Student: How does an antibody grip a surface where greasy side chains lie among charged ones and histidines? That is the problem on the strands, loops and helices of this site in bacterial small ribosomal subunit protein bS16.

The target: MVKLRMTKTGRNRHMTFRLVAADSRSPRDGRHIELLGHYDPHQKDNARKFSFDRERVEYWLGKGAQPSILVWSLLRKHGINKKTAGETRKKLSGKPA

The starting antibody Fv: VH: QVQLQESGPGLVKPSETLSLTCTVSGFPVSGGYWHWVRQAPGKGLEWLGVIGLSGHTDYNTPFTSRLTISVDTSKNQFSLKLSSVTAADTAVYYCARDNFSYFDHWGQGTLVTVSS VL: EIVLTQSPDFQSVTPKEKVTITCRASQSLYTVLHWYQQKPDQSPKLLIKHASTLESGIPSRFSGSGSGTDFTLTINSLEAEDAATYYCQQYFFESVTFGQGTKLEIK

The predicted pose of the binder on its target:
């Protein structure tokens, strides 16, 4: 099963992240299938905070890839189609609010 | 539209530091990941390293002791310094922007010759 | 480190023929492998991304295929302007590698 998740980059004082597609059986810091984007939660310019390859994200979601809660919250804010991620959203909504 | 252009001296003496700058237009350097790739005459492409968000860097293993990549956001530039050069460092040096896993924008390349 | 091995290193080809170039990875890349064309004295140019997706503006005579460790770039009807060196590229584990290149020349 493929997951869409964040992997840490950057220093302890300023953590940044990369969005990746990864096999769920792989270690978190192990092999990833594809780099899809980057995320700096400390960036003050919202236009520069989260950046991703929309076409490749939609490709993986269409293949049934499961985004983490953080990844989905970011993707939704950037206009990722709810129908494309409908199956994925159902699985995530089973988590505590 | 994103454009990249390398600049710097074309001749460097052995044991000195090779220093190049890539000027980025059409996109803020602070918002992306920026690479250096080189190509020795008649040889293939060799990745040197990347600089990205918050100054995050990854260097190709053979260069970790000699290579520094840095960014200057006020000039919208990123730079390469390679110390202790030899004739083996003679190459065309390219800067490039990644689109996460592949390079969609390249500079024109600049030849640096290491010679006495 | 992931090693990419291209074959052949060099090929002399006749216009209008079909040309096939291969790239073999030392580890599975799934479909995340990219192809570049480089003409003499020019920067590399992206041809194919994710094994088989043609980059915008690239002629349809170019195609790519493969997954896992074995990938192929095909030129279905070679034209004279296709004389160039071709590279495959990957970007796993915070490290980029290129294949050693395949040079095509016109007979």

Tutor: It has to cover the nonpolar patches while giving buried polar groups partners. All structures and binding outcomes we discuss are computed, not measured. Numbering runs sequentially along each chain, following no antibody scheme.

Student: The first candidate is heavy-chain S54T+S101R. S54 hydrogen-bonds to and rests against target H14, while S101 grazes target E34 and L35. What is predicted for engagement?

Tutor: Probably much weaker engagement, with no reliable placement of the antibody. Either the added methyl or the long, charged arginine could interfere; this pair cannot separate them.

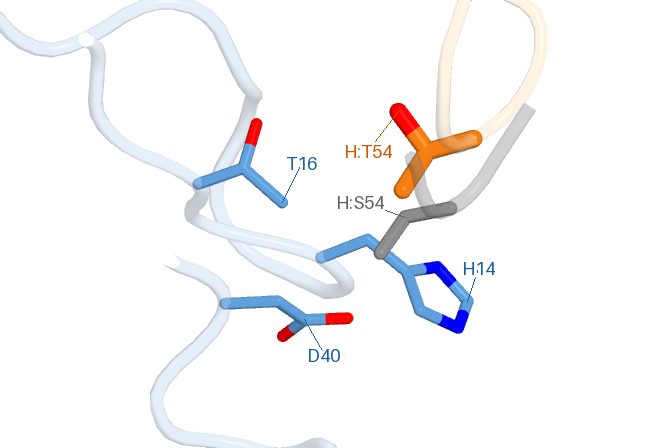
Heavy-chain S54T near target H14, T16 and D40, with the old side chain gray, the new one orange and target residues blue. Only one of the repeated predictions is pictured each time, with dashes for its possible hydrogen bonds; the text follows the consensus of the predictions, so the two can differ.

Student: In heavy-chain G31Q+F100L, G31 skims target H38 and R48, while F100 lies against target L35 through H38 and S51 through D53. Should this bind worse than the reference, our best design so far?

Tutor: Yes, far worse in the prediction, and the pose is uncertain. Leucine may not fill the ring's broad footprint, though glutamine could share the blame.

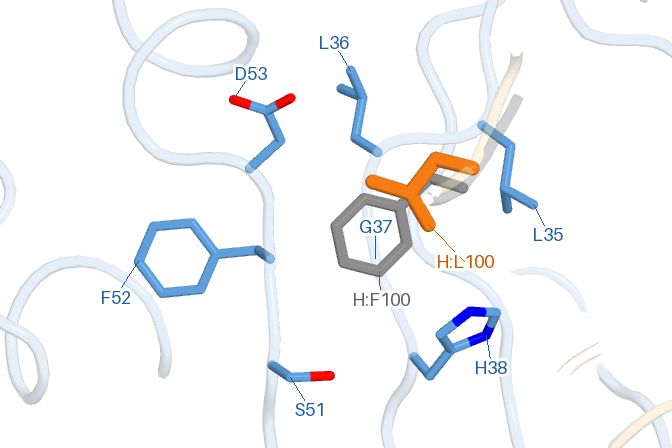
Heavy-chain F100L beside target L35 through H38 and S51 through D53.

Student: How should heavy-chain S54T alone, at the contact with target H14, rank?

Tutor: Far below the reference in predicted binding, without a dependable pose. It therefore does harm even without S101R. Threonine retains a hydroxyl, but its branch next to the backbone may crowd the site or misdirect the hydrogen bond.

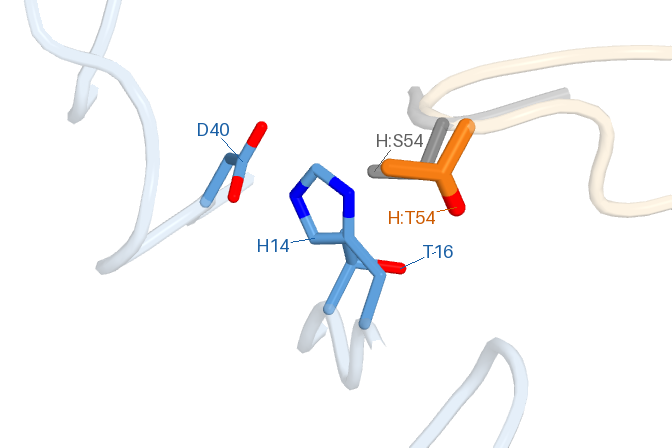
Heavy-chain S54T with target H14, T16 and D40.

Student: Light-chain V32 nestles against target I33 and E34. V32L: keep or toss?

Tutor: Toss; modelled binding worsens sharply, and no convincing complex forms. Both residues are nonpolar, so I suspect leucine is too long for the space.

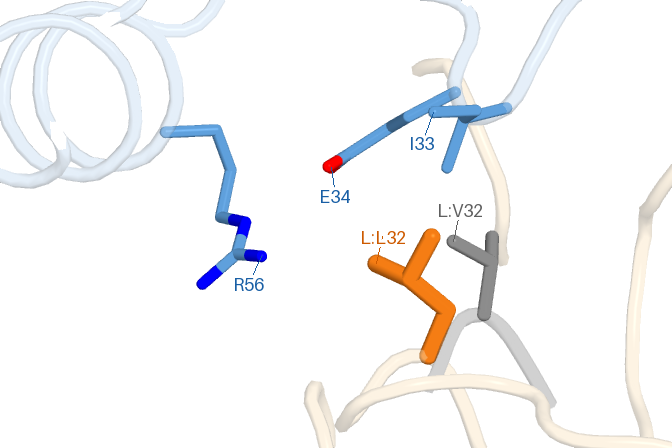
Light-chain V32L near target I33, E34 and R56.

Student: Heavy-chain S30 only brushes target Q43, as G31 does target H38 and R48. Predict the consequence of S30N+G31S.

Tutor: Probably stronger engagement, making this the new reference. N30 still just brushes Q43, but S31 now settles against target R48. A small side chain may fill a gap left by glycine, although neither substitution is examined alone.

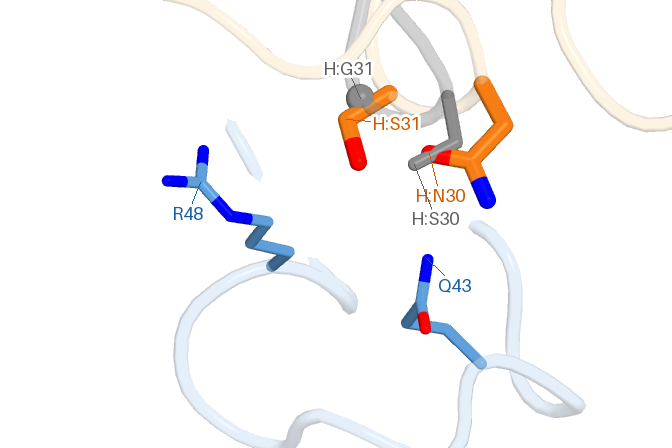
Heavy-chain S30N+G31S with target Q43 and R48.

Student: Light-chain F93 leans on target R31. Should the F93M variant bind worse?

Tutor: No, it is expected to bind better, and it becomes the reference. M93 contacts target H32, while light-chain F92 picks up target R31. Flexible methionine may let both neighbors fit more comfortably than two adjacent rings do.

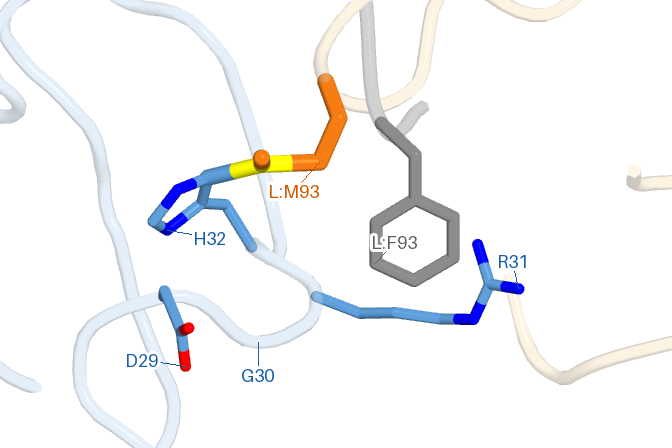
Light-chain F93M beside target D29, G30, R31 and H32.

Student: Heavy-chain F100 now covers target L36 through H38 and S51 through D53. Where should F100E rank?

Tutor: Far below the reference for predicted binding, with no trustworthy pose. Burying a carboxylate on that partly nonpolar patch, near acidic target D53, is probably costly.

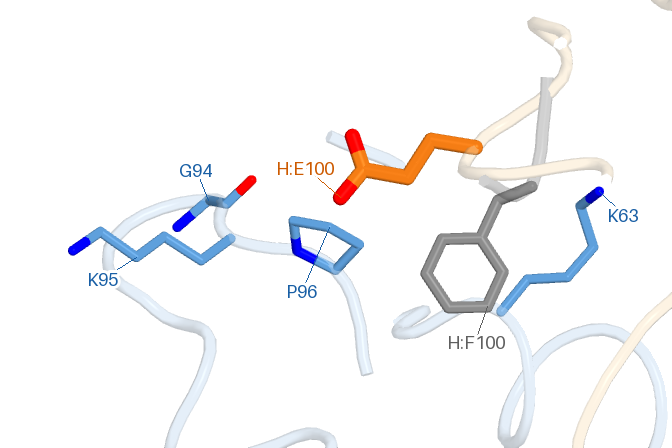
Heavy-chain F100E, with the old binder laid onto the new pose and target K63, G94, K95 and P96 drawn.

Student: Light-chain Y30 sits against target I33. Keep or toss Y30F?

Tutor: Either; computed binding is about the same, so the reference retains tyrosine. Phenylalanine still meets I33, suggesting that the ring matters more here than the hydroxyl.

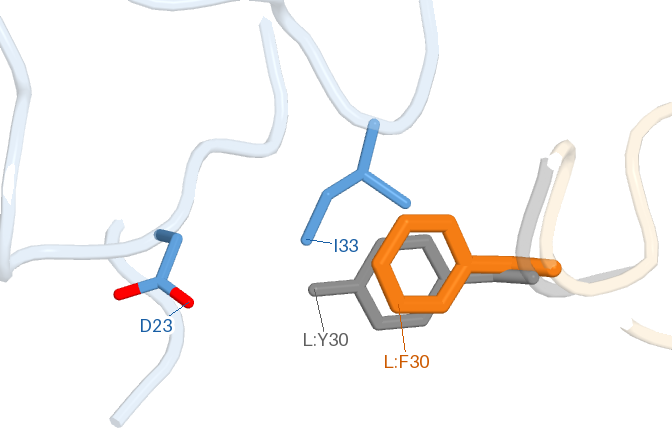
Light-chain Y30F with target D23 and I33.

Student: Heavy-chain G32 scarcely reaches target H38. What should G32Y do to engagement?

Tutor: Weaken it, according to the prediction. Tyrosine does press against H38, so the contacts alone don't explain the loss. Perhaps the loop needs glycine's small size or backbone freedom.

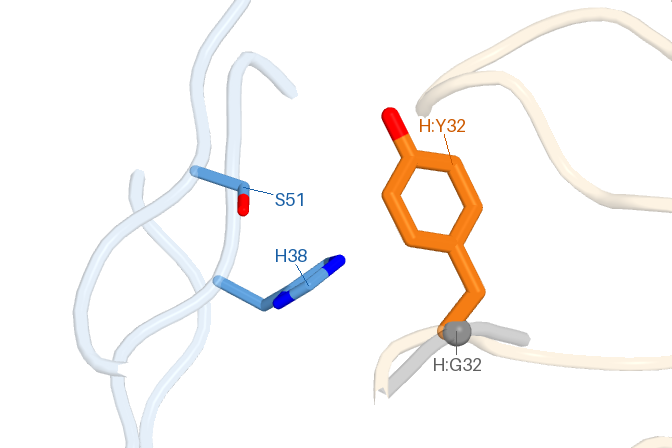
Heavy-chain G32Y near target H38 and S51.

Student: Heavy-chain F100R replaces the ring lying across the target's G37 and F52 region. Should it bind worse than the reference?

Tutor: Yes, predicted binding is far worse, and the antibody finds no secure position. Even with target D53 nearby, positive charge fails as negative charge does, implying that this patch favors an uncharged ring.

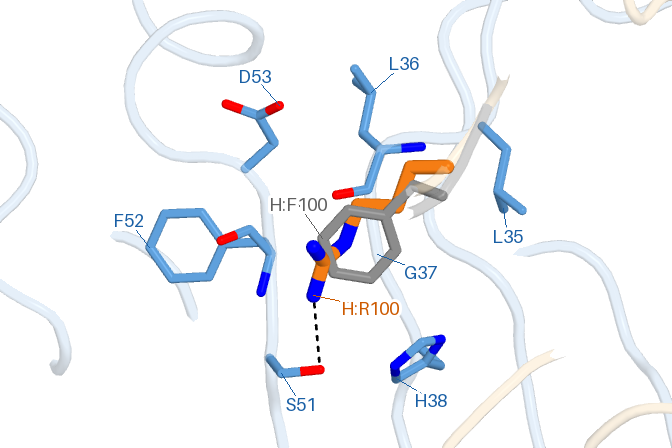
Heavy-chain F100R beside target L35 through H38 and S51 through D53.

Student: Light-chain F92 contacts target R31, H32 and I33. How should F92P rank?

Tutor: Above the reference in modelled binding, so it is carried forward. Yet P92 only grazes target H32 and L35, and direct contact cannot explain the gain. Proline restricts the backbone and may hold this loop in a useful shape.

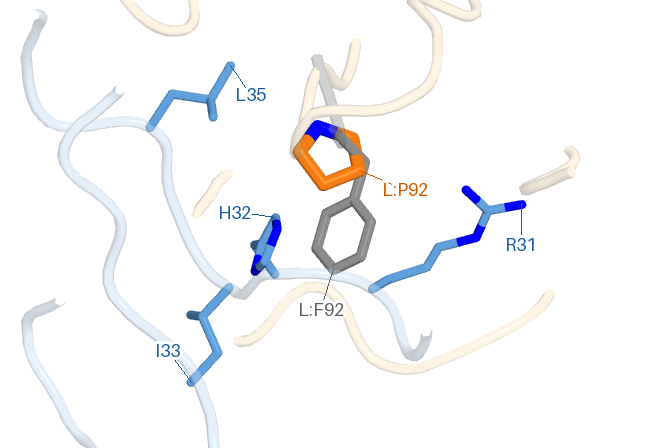
Light-chain F92P with target R31, H32, I33 and L35.

Student: Heavy-chain Y33 rests against target R18 and H38. Y33F: keep or toss?

Tutor: Toss; predicted binding falls steeply. The ring retains both contacts, and heavy-chain H56 adds one with target G10, so the cause is not evident. The hydroxyl may support the polar surroundings of R18 and H38.

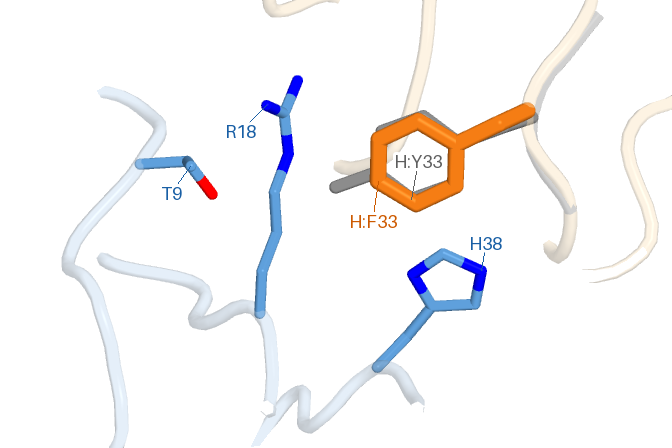
Heavy-chain Y33F near target T9, R18 and H38.

Student: Heavy-chain Y33F+H56N also changes H56, which lies against target T9 and hydrogen-bonds to its backbone. What consequence is predicted?

Tutor: Probably much weaker engagement. N56 instead touches target G10 and hydrogen-bonds to target T16, while F33 keeps H38 but loses R18. The new bond evidently doesn't rescue Y33F, and the effect of H56N alone remains unknown.

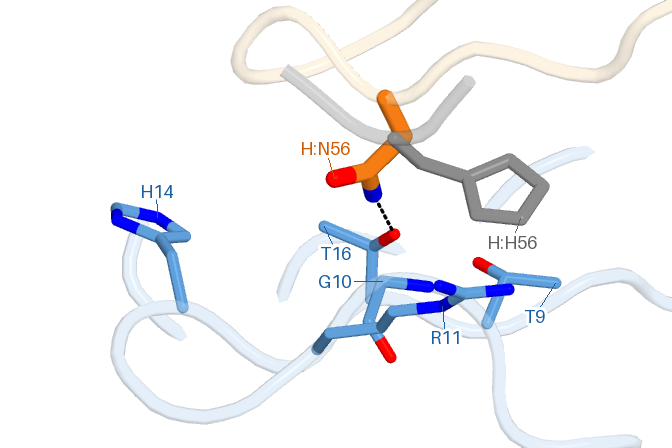
Heavy-chain H56N among target T9, G10, R11, H14 and T16.

Student: Heavy-chain L53 touches target T16 and H38, and G32 is at the fringe of H38. Should G32P+L53V bind worse?

Tutor: Yes, far worse as modelled. P32 skims target S51, and V53 retains only H38. Heavy-chain Y33 gains a hydrogen bond to target H38 but loses target R18, while heavy-chain S54 and F100 lose their packing against target H14 and H38, respectively. A stiffened loop, a shortened side chain or both may shift the interface.

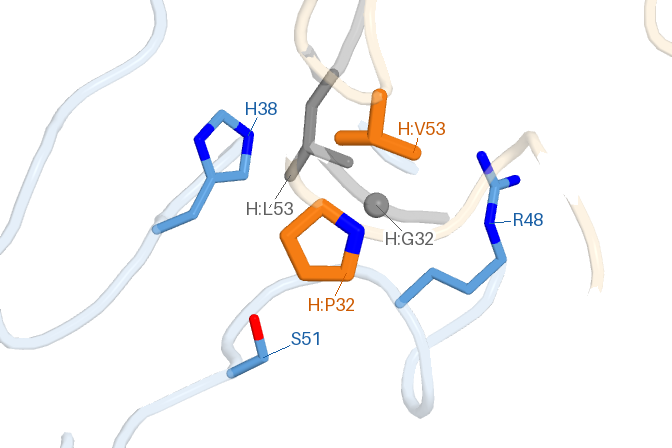
Heavy-chain G32P+L53V, with the old binder laid onto the new pose and target H38, R48 and S51 drawn.

Student: Light-chain H50 hydrogen-bonds to target E34 and leans on target R56. Where should H50Q rank?

Tutor: About level in predicted binding, so histidine stays. Glutamine makes both contacts, its amide apparently standing in for histidine as a hydrogen-bond donor.

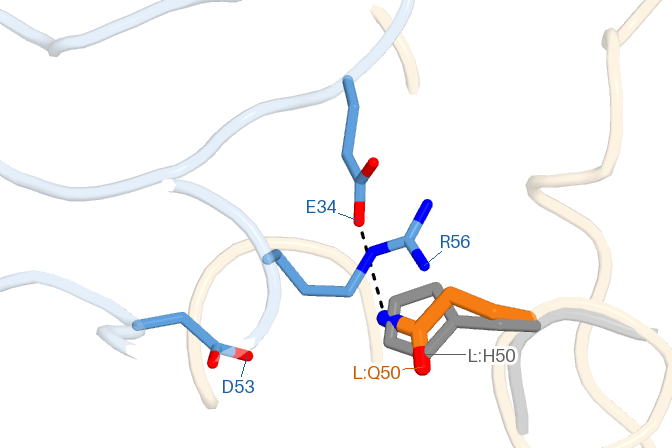
Light-chain H50Q with target E34, D53 and R56.

Student: Heavy-chain L53I rearranges the side chain lying against target T16 and H38. Keep or toss?

Tutor: Toss; binding is expected to worsen. Isoleucine touches the same two residues, so the difference may be finer shape: branching next to the backbone could fit less well.

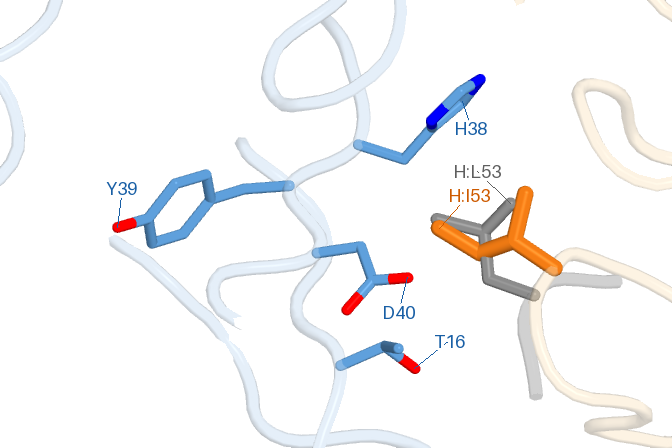
Heavy-chain L53I near target T16, H38, Y39 and D40.

Student: Light-chain E94 forms a salt bridge with target R31. Predict the consequence of E94R.

Tutor: Probably no real change in engagement, and the reference stands. R94 has no lasting target contact, but light-chain S28 gains a backbone hydrogen bond to R31. That may compensate, or the salt bridge may contribute little.

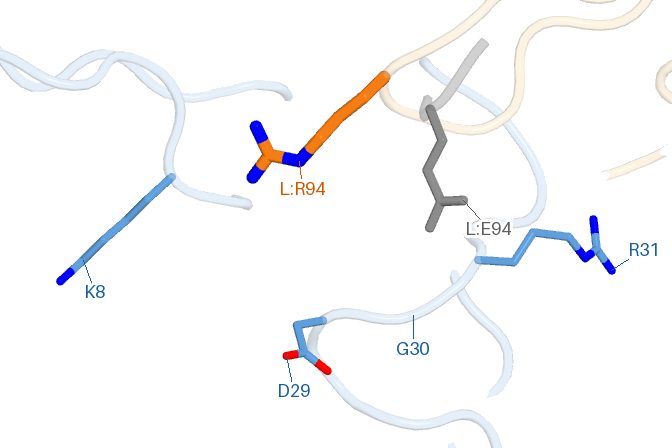
Light-chain E94R with target K8, D29, G30 and R31.

Student: Heavy-chain Y33F+S54R alters the ring against target R18 and H38 and the serine bonded to target H14. Should it bind worse?

Tutor: Yes, the prediction is worse than the reference, though less severely than for Y33F alone. F33 retains both contacts, and heavy-chain H56 again reaches target G10. R54 trades H14 for a salt bridge with target D40 and a hydrogen bond to the backbone of target H42. Arginine's reach may thus recover part of the loss.

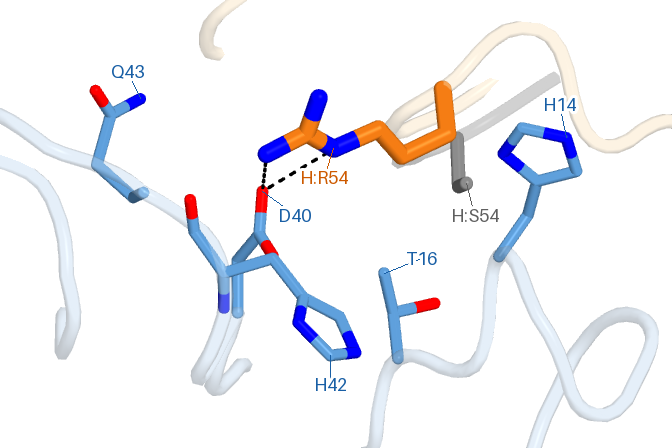
Heavy-chain S54R among target H14, T16, D40, H42 and Q43.

Student: Which design comes out best overall?

Tutor: The one carrying heavy-chain S30N+G31S and light-chain F92P+F93M. Its predicted binding is far better than the start's, and its interface is modelled with confidence.

Its sequence: VH: QVQLQESGPGLVKPSETLSLTCTVSGFPVNSGYWHWVRQAPGKGLEWLGVIGLSGHTDYNTPFTSRLTISVDTSKNQFSLKLSSVTAADTAVYYCARDNFSYFDHWGQGTLVTVSS VL: EIVLTQSPDFQSVTPKEKVTITCRASQSLYTVLHWYQQKPDQSPKLLIKHASTLESGIPSRFSGSGSGTDFTLTINSLEAEDAATYYCQQYPMESVTFGQGTKLEIK

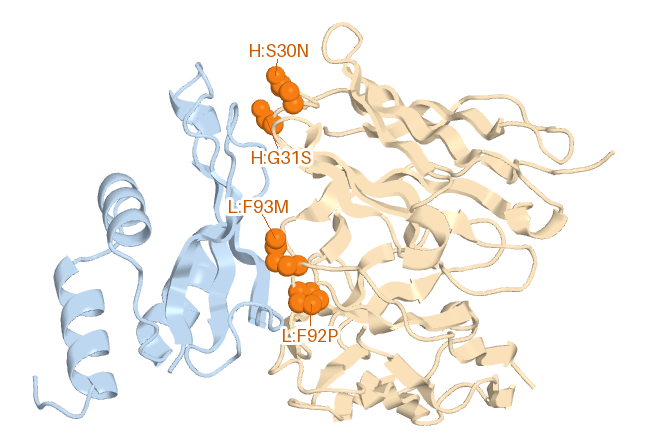
The whole final complex, with the target pale blue, the binder pale orange and side chains that differ from the start as orange spheres.

Student: So what does this target want from a binder?

Tutor: The predictions favor a closely fitted core around target H38. On the heavy chain, that means phenylalanine at 100, tyrosine with its hydroxyl at 33, and leucine at 53. Heavy-chain S54 bonds to target H14, though arginine there may offer another route through target D40. Light-chain 32 suits a compact valine.

Polar partners surround that core. Target R18 meets heavy-chain D98 and light-chain Y91, neither of which is varied here, and target E34 accepts histidine or glutamine at light-chain 50. The light-chain Y30 hydroxyl and E94 salt bridge appear dispensable. The predicted gains come at the edges, from the small polar pair at heavy-chain 30 and 31, and from proline and methionine replacing the rings at light-chain 92 and 93.

The predictions argue against charge at heavy-chain 100, losing the hydroxyl at heavy-chain 33, branching next to the backbone at heavy-chain 53 or 54, and extra bulk at position 32 of either chain.